# Side-chain swaps in a minibinder against ribosomal protein uL13

Our target was large ribosomal subunit protein uL13.

Target sequence: MKSYMAKTNEVERKWFIVDAEGKTLGRLSSEIAKILTGKNKPEYTPHVDTGDFVIVVNAEKVVLTGKKLDQESYTYHTGHPGGLKQISFRRMLAEKPELLTYHAVKGMIPKTRLGRQMLKKLKVYAGENHDHEAQQPQALEL

Starting binder sequence: MSEKQKERFSIVVYFFIDNKPQTFEEALEDLKDFFEIYKEVTGEKVSDEEIEELAKKFYKFLKEEGYI

Backbone model:
């Protein structure tokens, strides 16, 4: 029996695709993080990236809980004219939906170089079209 | 700050205000990771110098407002 559970160059990686439409951001990001880290796999080891790739489509249609939709951004005093700009979750979802999903997932993976590698396997698209058909991604049901 | 820099700082505050970094280096690492994704998604290049300036302002903001 070999003593090693997994090595980075020996890990077979799958591609999953998830439709964000109708999913809450918290649930979506939590499940994505499990897949990116490989914690859902029996060969998981804490020092090797055993995770898979995740494609998110329709990120612009993700559901925030009602409280988050109505929250206002903080107005800060670092030399900006007061009250010039407020950024809400609603506005962020409308303008930069990919960044919202990326940030939510990042908050649930380790803040290490390994975690950075895991996050690079996440591909987020605001609409339904993506560039990964050749990878034959498997649908992920949440 | 320019309007673009104000926007970037507001986004940083909005996404990271609850992160509660224990050190400046943690805050800087968070912002470096974020702006790599930001460049990939938006196509906007943000210099390492601007990222560090944003991290300094953000960390100072957290301390002054009592979030850390």
């Amino acid at each position: 029996m070999k003593s090693y559970m997994a090595k980075t160059n020996e890990v077979e990686r799958k591609w999953f695709i998830v439709d964000a439409e109708g999913k809450t951001l918290g649930r979506l990001s939590s499940e994505i993080a499990k897949i990116l880290t490989g914690k859902n796999k029996p060969e998981y080891t804490p020092h090797v990236d055993t995770g898979d790739f995740v494609i998110v489509v329709n990120a612009e249609k993700v559901v925030l809980t009602g409280k988050k939709l109505d929250q206002e951004s903080y107005t800060y005093h670092t030399g900006h004219p007061g009250g010039l700009k407020q950024i809400s979750f609603r506005r962020m979802l409308a303008e930069k939906p990919e960044l919202l999903t990326y940030h939510a997932v990042k908050g649930m993976i380790p803040k290490t170089r390994l975690g950075r590698q895991m996050l690079k396997k996440l591909k987020v698209y605001a609409g339904e079209n993506h560039d990964h058909e050749a990878q034959q991604p498997q649908a992920l049901e949440l | 700050m320019s309007e673009k820099q104000k926007e970037r700082f507001s986004i940083v505050v909005y996404f990271f205000i609850d992160n509660k970094p224990q050190t400046f280096e943690e805050a800087l690492e968070d912002l470096k990771d974020f702006f790599e994704i930001y460049k990939e998604v938006t196509g906007e290049k943000v210099s390492d110098e601007e990222i560090e300036e944003l991290a300094k302002k953000f960390y100072k903001f957290l301390k002054e407002e009592g979030y850390i």

Every structure and binding effect here is a model prediction, and experiments might show otherwise.

## 1. E7P and F15Y

The bottom line on the binder swaps E7P and F15Y was poorer predicted binding than the starting design, our template. In helix 1, E7 had formed a salt bridge with target K96, close to the like-charged E95, while F15 lay against target L100 and H103. The mutant could not be placed reliably. Proline may have disturbed the helix, or the added hydroxyl may have fitted badly; we could not separate the two.

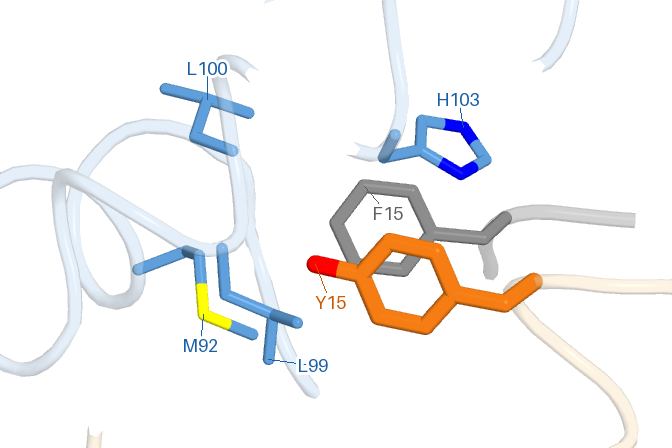
F15Y is shown with the old side chain in gray, the new one in orange, and target M92, L99, L100 and H103 in blue. Throughout, dashed lines are the polar contacts of just the one model drawn; the description keeps to bonds found in a majority of the models.

## 2. E36Q

When E36Q was applied, contact with the target was expected to weaken. Binder E36, in helix 2, had no consistent partner, and the mutant's position was uncertain, so the contacts did not explain the loss. We kept the template.

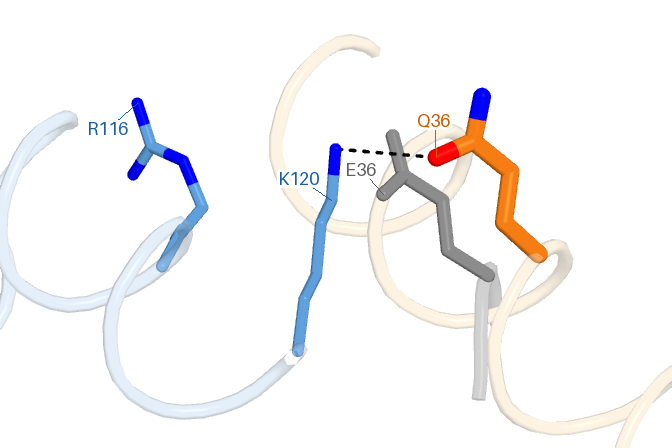
Here is E36Q beside target R116 and K120.

## 3. I11Y

Seemingly, the I11Y mutant had higher predicted affinity than the template. Why might that be? In helix 1, isoleucine had rested against target M92 and K96. Tyrosine kept both, reached target I87 and L99, and hydrogen-bonded to E95, although binder Y38 lost its packing against L99. The larger ring probably covered more hydrophobic surface while offering its hydroxyl to an acidic neighbor. This mutant became the template.

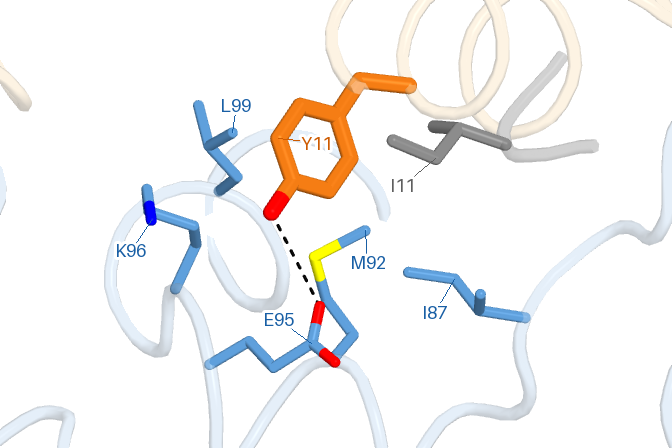
I11Y appears among target I87, M92, E95, K96 and L99.

## 4. F15L

The prediction for F15L placed it far below the template. By now, binder F15 lay against target L99, Y102, H103 and K106, with a backbone hydrogen bond to K106. With leucine, no dependable binding arrangement emerged. Hydrophobic character alone was apparently insufficient, and this patch may have needed a broad, flat ring.

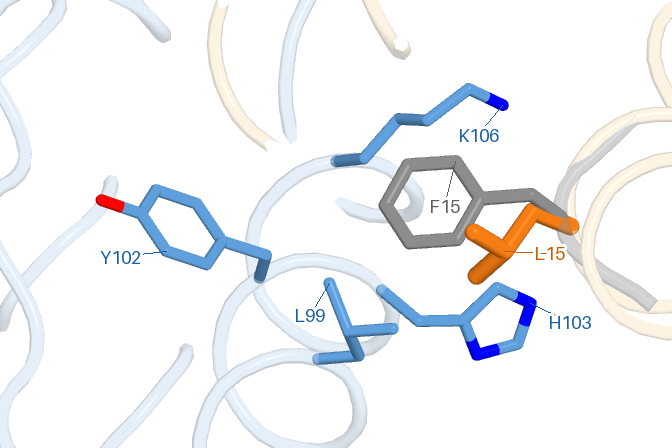
F15L is laid onto the earlier design's pose, with target L99, Y102, H103 and K106.

## 5. E40G

For E40G, the bottom line was much poorer predicted binding. Binder E40 had made a salt bridge from helix 2 to target K123, and the mutant found no convincing fit. You might blame the missing charge, but glycine also makes a helix more flexible, and that was a plausible cause of the damage.

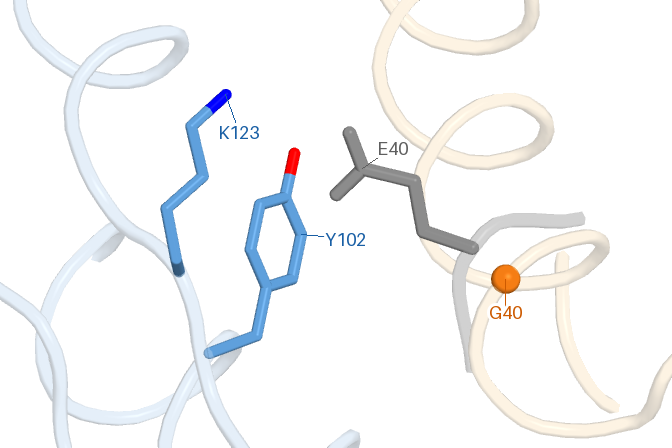
This view shows E40G with target Y102 and K123.

## 6. E7Y

With E7Y applied, the binder's hold was expected to weaken sharply. In this template, binder E7 only grazed target K96, and the tyrosine mutant could not be positioned with confidence. So faint a contact hardly explained the loss, though an acid near that lysine may still have helped.

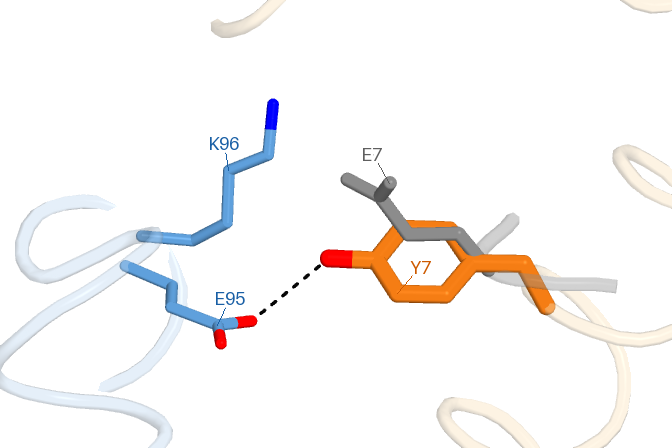
E7Y is drawn alongside target E95 and K96.

## 7. V41N

The V41N mutant's computed affinity seemed far lower than the template's. Binder V41, in helix 2, had nestled against target E98, L99 and Y102, whereas the mutant gave no trustworthy complex. Asparagine is similar in size, but its polar amide was probably costly to bury there, and it is also less comfortable in a helix.

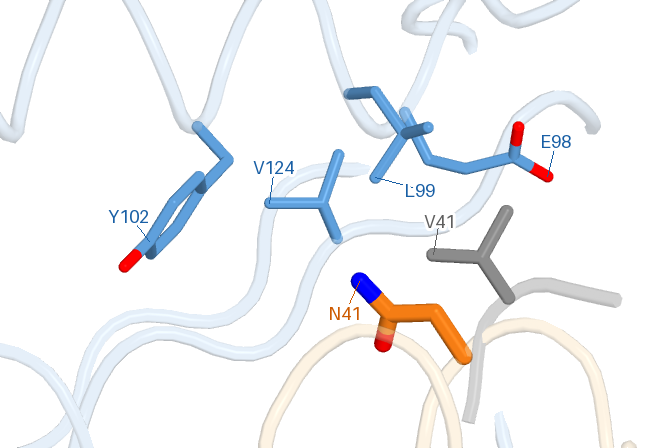
Here is V41N with target E98, L99, Y102 and V124.

## 8. E29H and Y67I

Modelling put E29H with Y67I far below the template. In helix 2, binder E29 had formed a salt bridge with target R116, while Y67, in a binder loop, had no regular contact. The mutant's placement was unresolved. Removing an acid beside arginine was a reasonable suspect, but neither swap was tested alone.

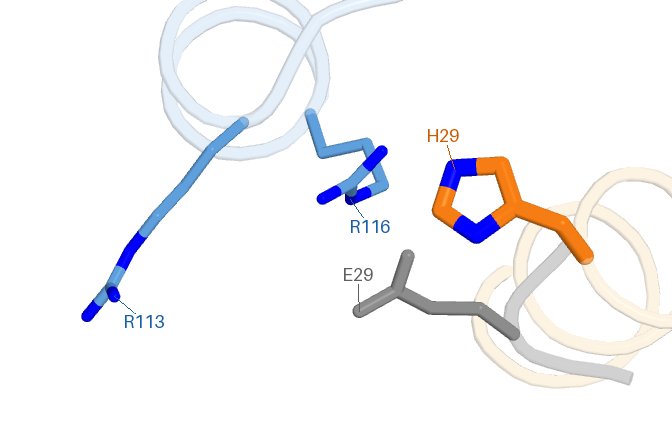
E29H appears next to target R113 and R116.

## 9. E36R and T42E

The verdict on E36R with T42E was much poorer predicted binding. In the template's helix 2, E36 now formed a salt bridge with target K120, and T42 leaned on target K96. No reliable arrangement survived the swaps. Arginine may have repelled K120, or glutamate may have fitted poorly where the compact threonine had been.

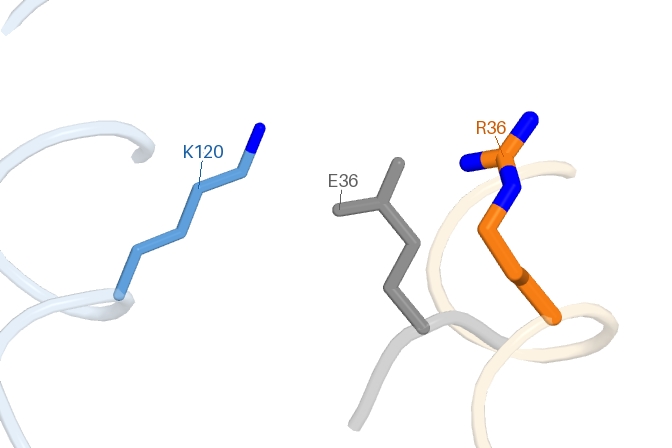
E36R is overlaid on the earlier design's pose, beside target K120.

## 10. Y14F and E40Q

When Y14F and E40Q were applied, binding was expected to strengthen greatly. In helix 1, Y14 had touched target I87, F89, M92 and H103. Phenylalanine kept these, along with the backbone hydrogen bond to H103, and added Y74 and L100. Meanwhile, binder Q40 gave up the K123 salt bridge and merely brushed target Y102 and K123. Binder E36 also lost target K120, and binder I37 lost target L119.

Shedding the hydroxyl plausibly let the ring settle into a hydrophobic pocket, though the credit belonged to the pair. Notice that those salt bridges were dispensable here. Both swaps entered the template.

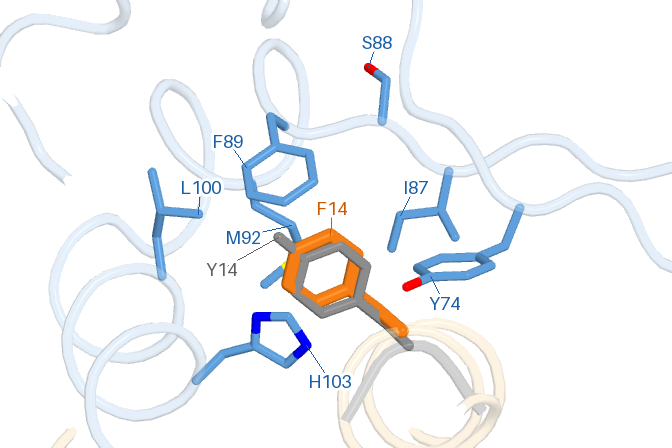
Y14F is shown among target Y74, I87, F89, M92, L100 and H103.

## 11. Y11N and Y38F

Seemingly, the mutant carrying Y11N and Y38F had far lower predicted affinity than the template. Binder Y11 had covered target I87, M92, K96 and L99 and hydrogen-bonded to E95, while Y38, in helix 2, only skimmed L99. The mutant had no well-defined position. Asparagine was probably too short to replace that ring, although Y38F may have contributed.

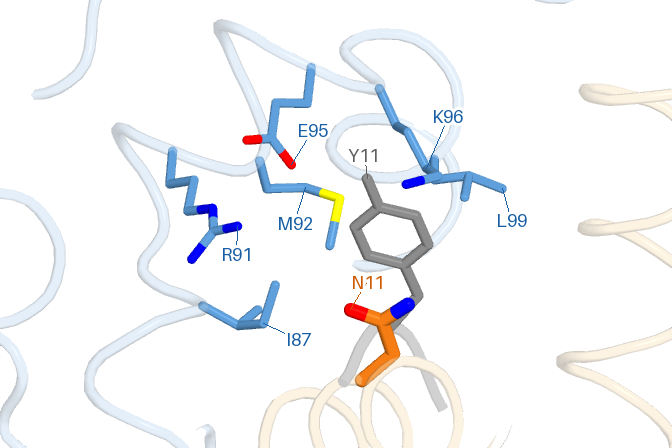
This view shows Y11N with target I87, M92, E95, K96 and L99.

## 12. F14V and D18Y

The calculation placed F14V with D18Y far below the template. Of the target pocket around binder F14, valine reached only I87 and M92. In the binder's following loop, Y18 still touched target Y74 but lacked aspartate's hydrogen bond to it. Binder Y11 also came away from target I87, M92 and L99. An underfilled pocket and the missing bond could both have mattered.

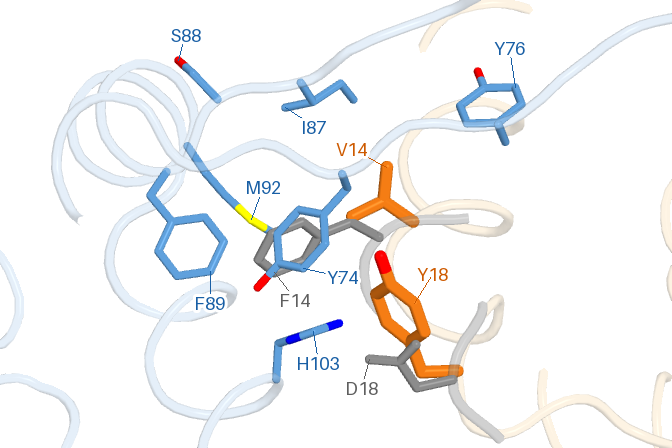
F14V and D18Y appear with target Y74, Y76, I87, F89, M92 and H103.

## 13. F34Y

The bottom line on F34Y was much poorer modelled binding. In helix 2, F34 had pressed against target L99; tyrosine scarcely reached it, and the binder shifted. Binder F15 traded target Y102 and K106 for M92 and L100, and binder F14 lost its packing against H103. A new salt bridge from binder D30 to target K111 did not compensate. Presumably the hydroxyl was hard to accommodate in this nonpolar spot.

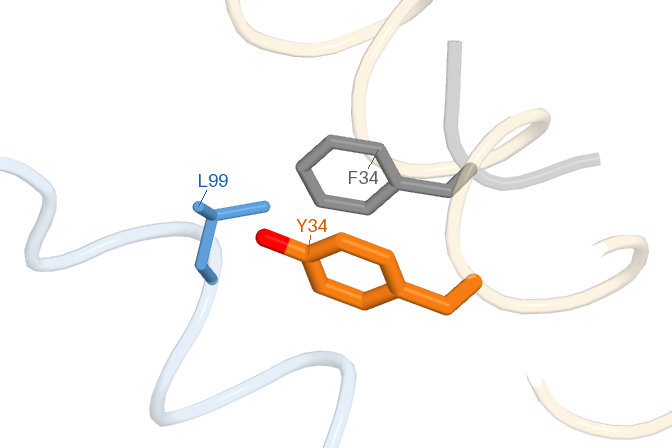
Here is F34Y beside target L99.

## 14. N19D

Once N19D was applied, binding was expected to strengthen. In the binder's loop, N19 had hydrogen-bonded to target K106 and rested against K111. Aspartate kept only the K111 contact, so the contacts alone did not explain the gain. A negative charge may have suited those nearby lysines even without a salt bridge. This mutant became the template.

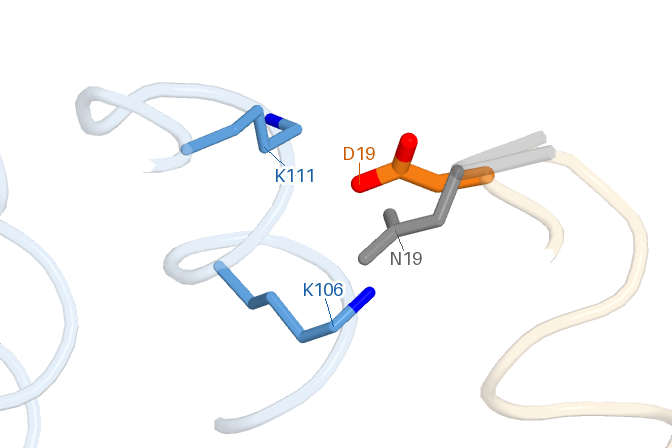
N19D is drawn with target K106 and K111.

## 15. F16W

The F16W mutant's predicted affinity seemed about the same as the template's. At the end of helix 1, either ring lay against target K106, so the extra bulk found no new partner. Binder D18 lost its hydrogen bond and packing with target Y74, at no evident net cost. We kept F16.

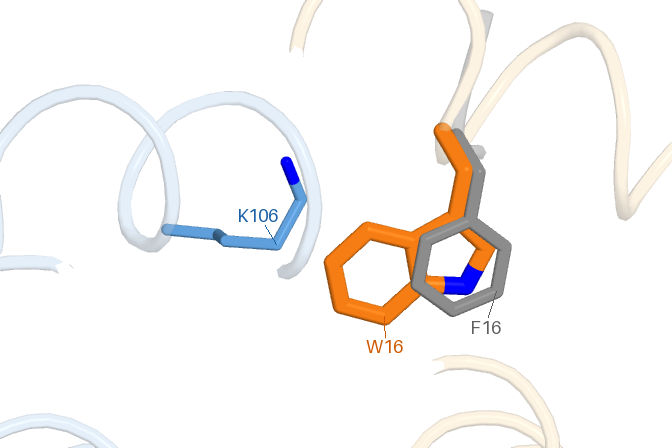
This close-up shows F16W and target K106.

## 16. D19F and V41L

The prediction for D19F with V41L put it far below the template. Where binder D19 had touched target K111, phenylalanine reached H103, K106 and G107 and made a backbone hydrogen bond to K111. Binder L41 kept target E98 and L99 but lost Y102. Elsewhere, binder F15 lost its backbone bond to K106, while binder D18 and T42 stopped packing against target Y74 and K96, respectively. Lost charge, added bulk or both may have outweighed the new contacts.

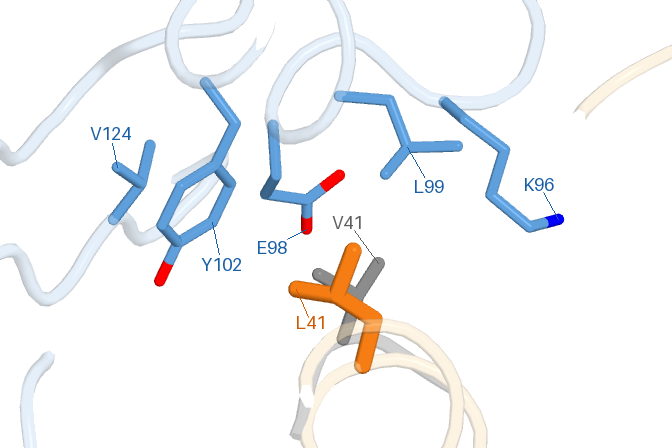
V41L appears among target K96, E98, L99, Y102 and V124.

## What this target wanted from a binder

The best design was mutant 14, carrying I11Y, Y14F, N19D and E40Q. It was predicted to bind far better than the start, with a confidently modelled interface.

Final binder sequence: MSEKQKERFSYVVFFFIDDKPQTFEEALEDLKDFFEIYKQVTGEKVSDEEIEELAKKFYKFLKEEGYI

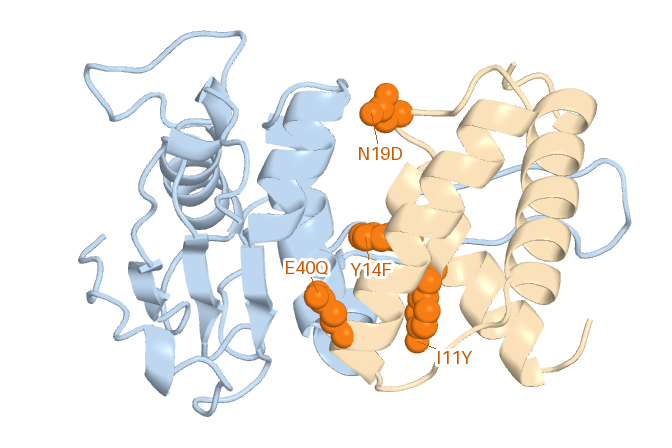
The whole final complex is shown with the target in pale blue, the binder in pale orange, and side chains that differ from the start as orange spheres.

So what did the predictions favor? Above all, they favored aromatic rings on the binder's first helix. Tyrosine at 11 spanned target I87, M92 and L99 and hydrogen-bonded to E95. Phenylalanine at 14 filled the pocket around target F89 and L100, and phenylalanine at 15 met Y102, H103 and K106. On helix 2, they favored nonpolar F34 and compact V41 against target L99.

Around that core, the preferred design set binder acids near polar or basic target residues: D18 by Y74, D19 by K111, and E29, D30 and D33 by R116. Binder position 40 could do without its charge, at least alongside Y14F.

The predictions argued against shrinking the central rings, adding polarity at binder positions 34 or 41, placing tyrosine at 7, or putting glycine or proline into the helices, although some of those warnings rested on paired swaps. Extra bulk was no advantage in itself, as tryptophan at 16 suggested.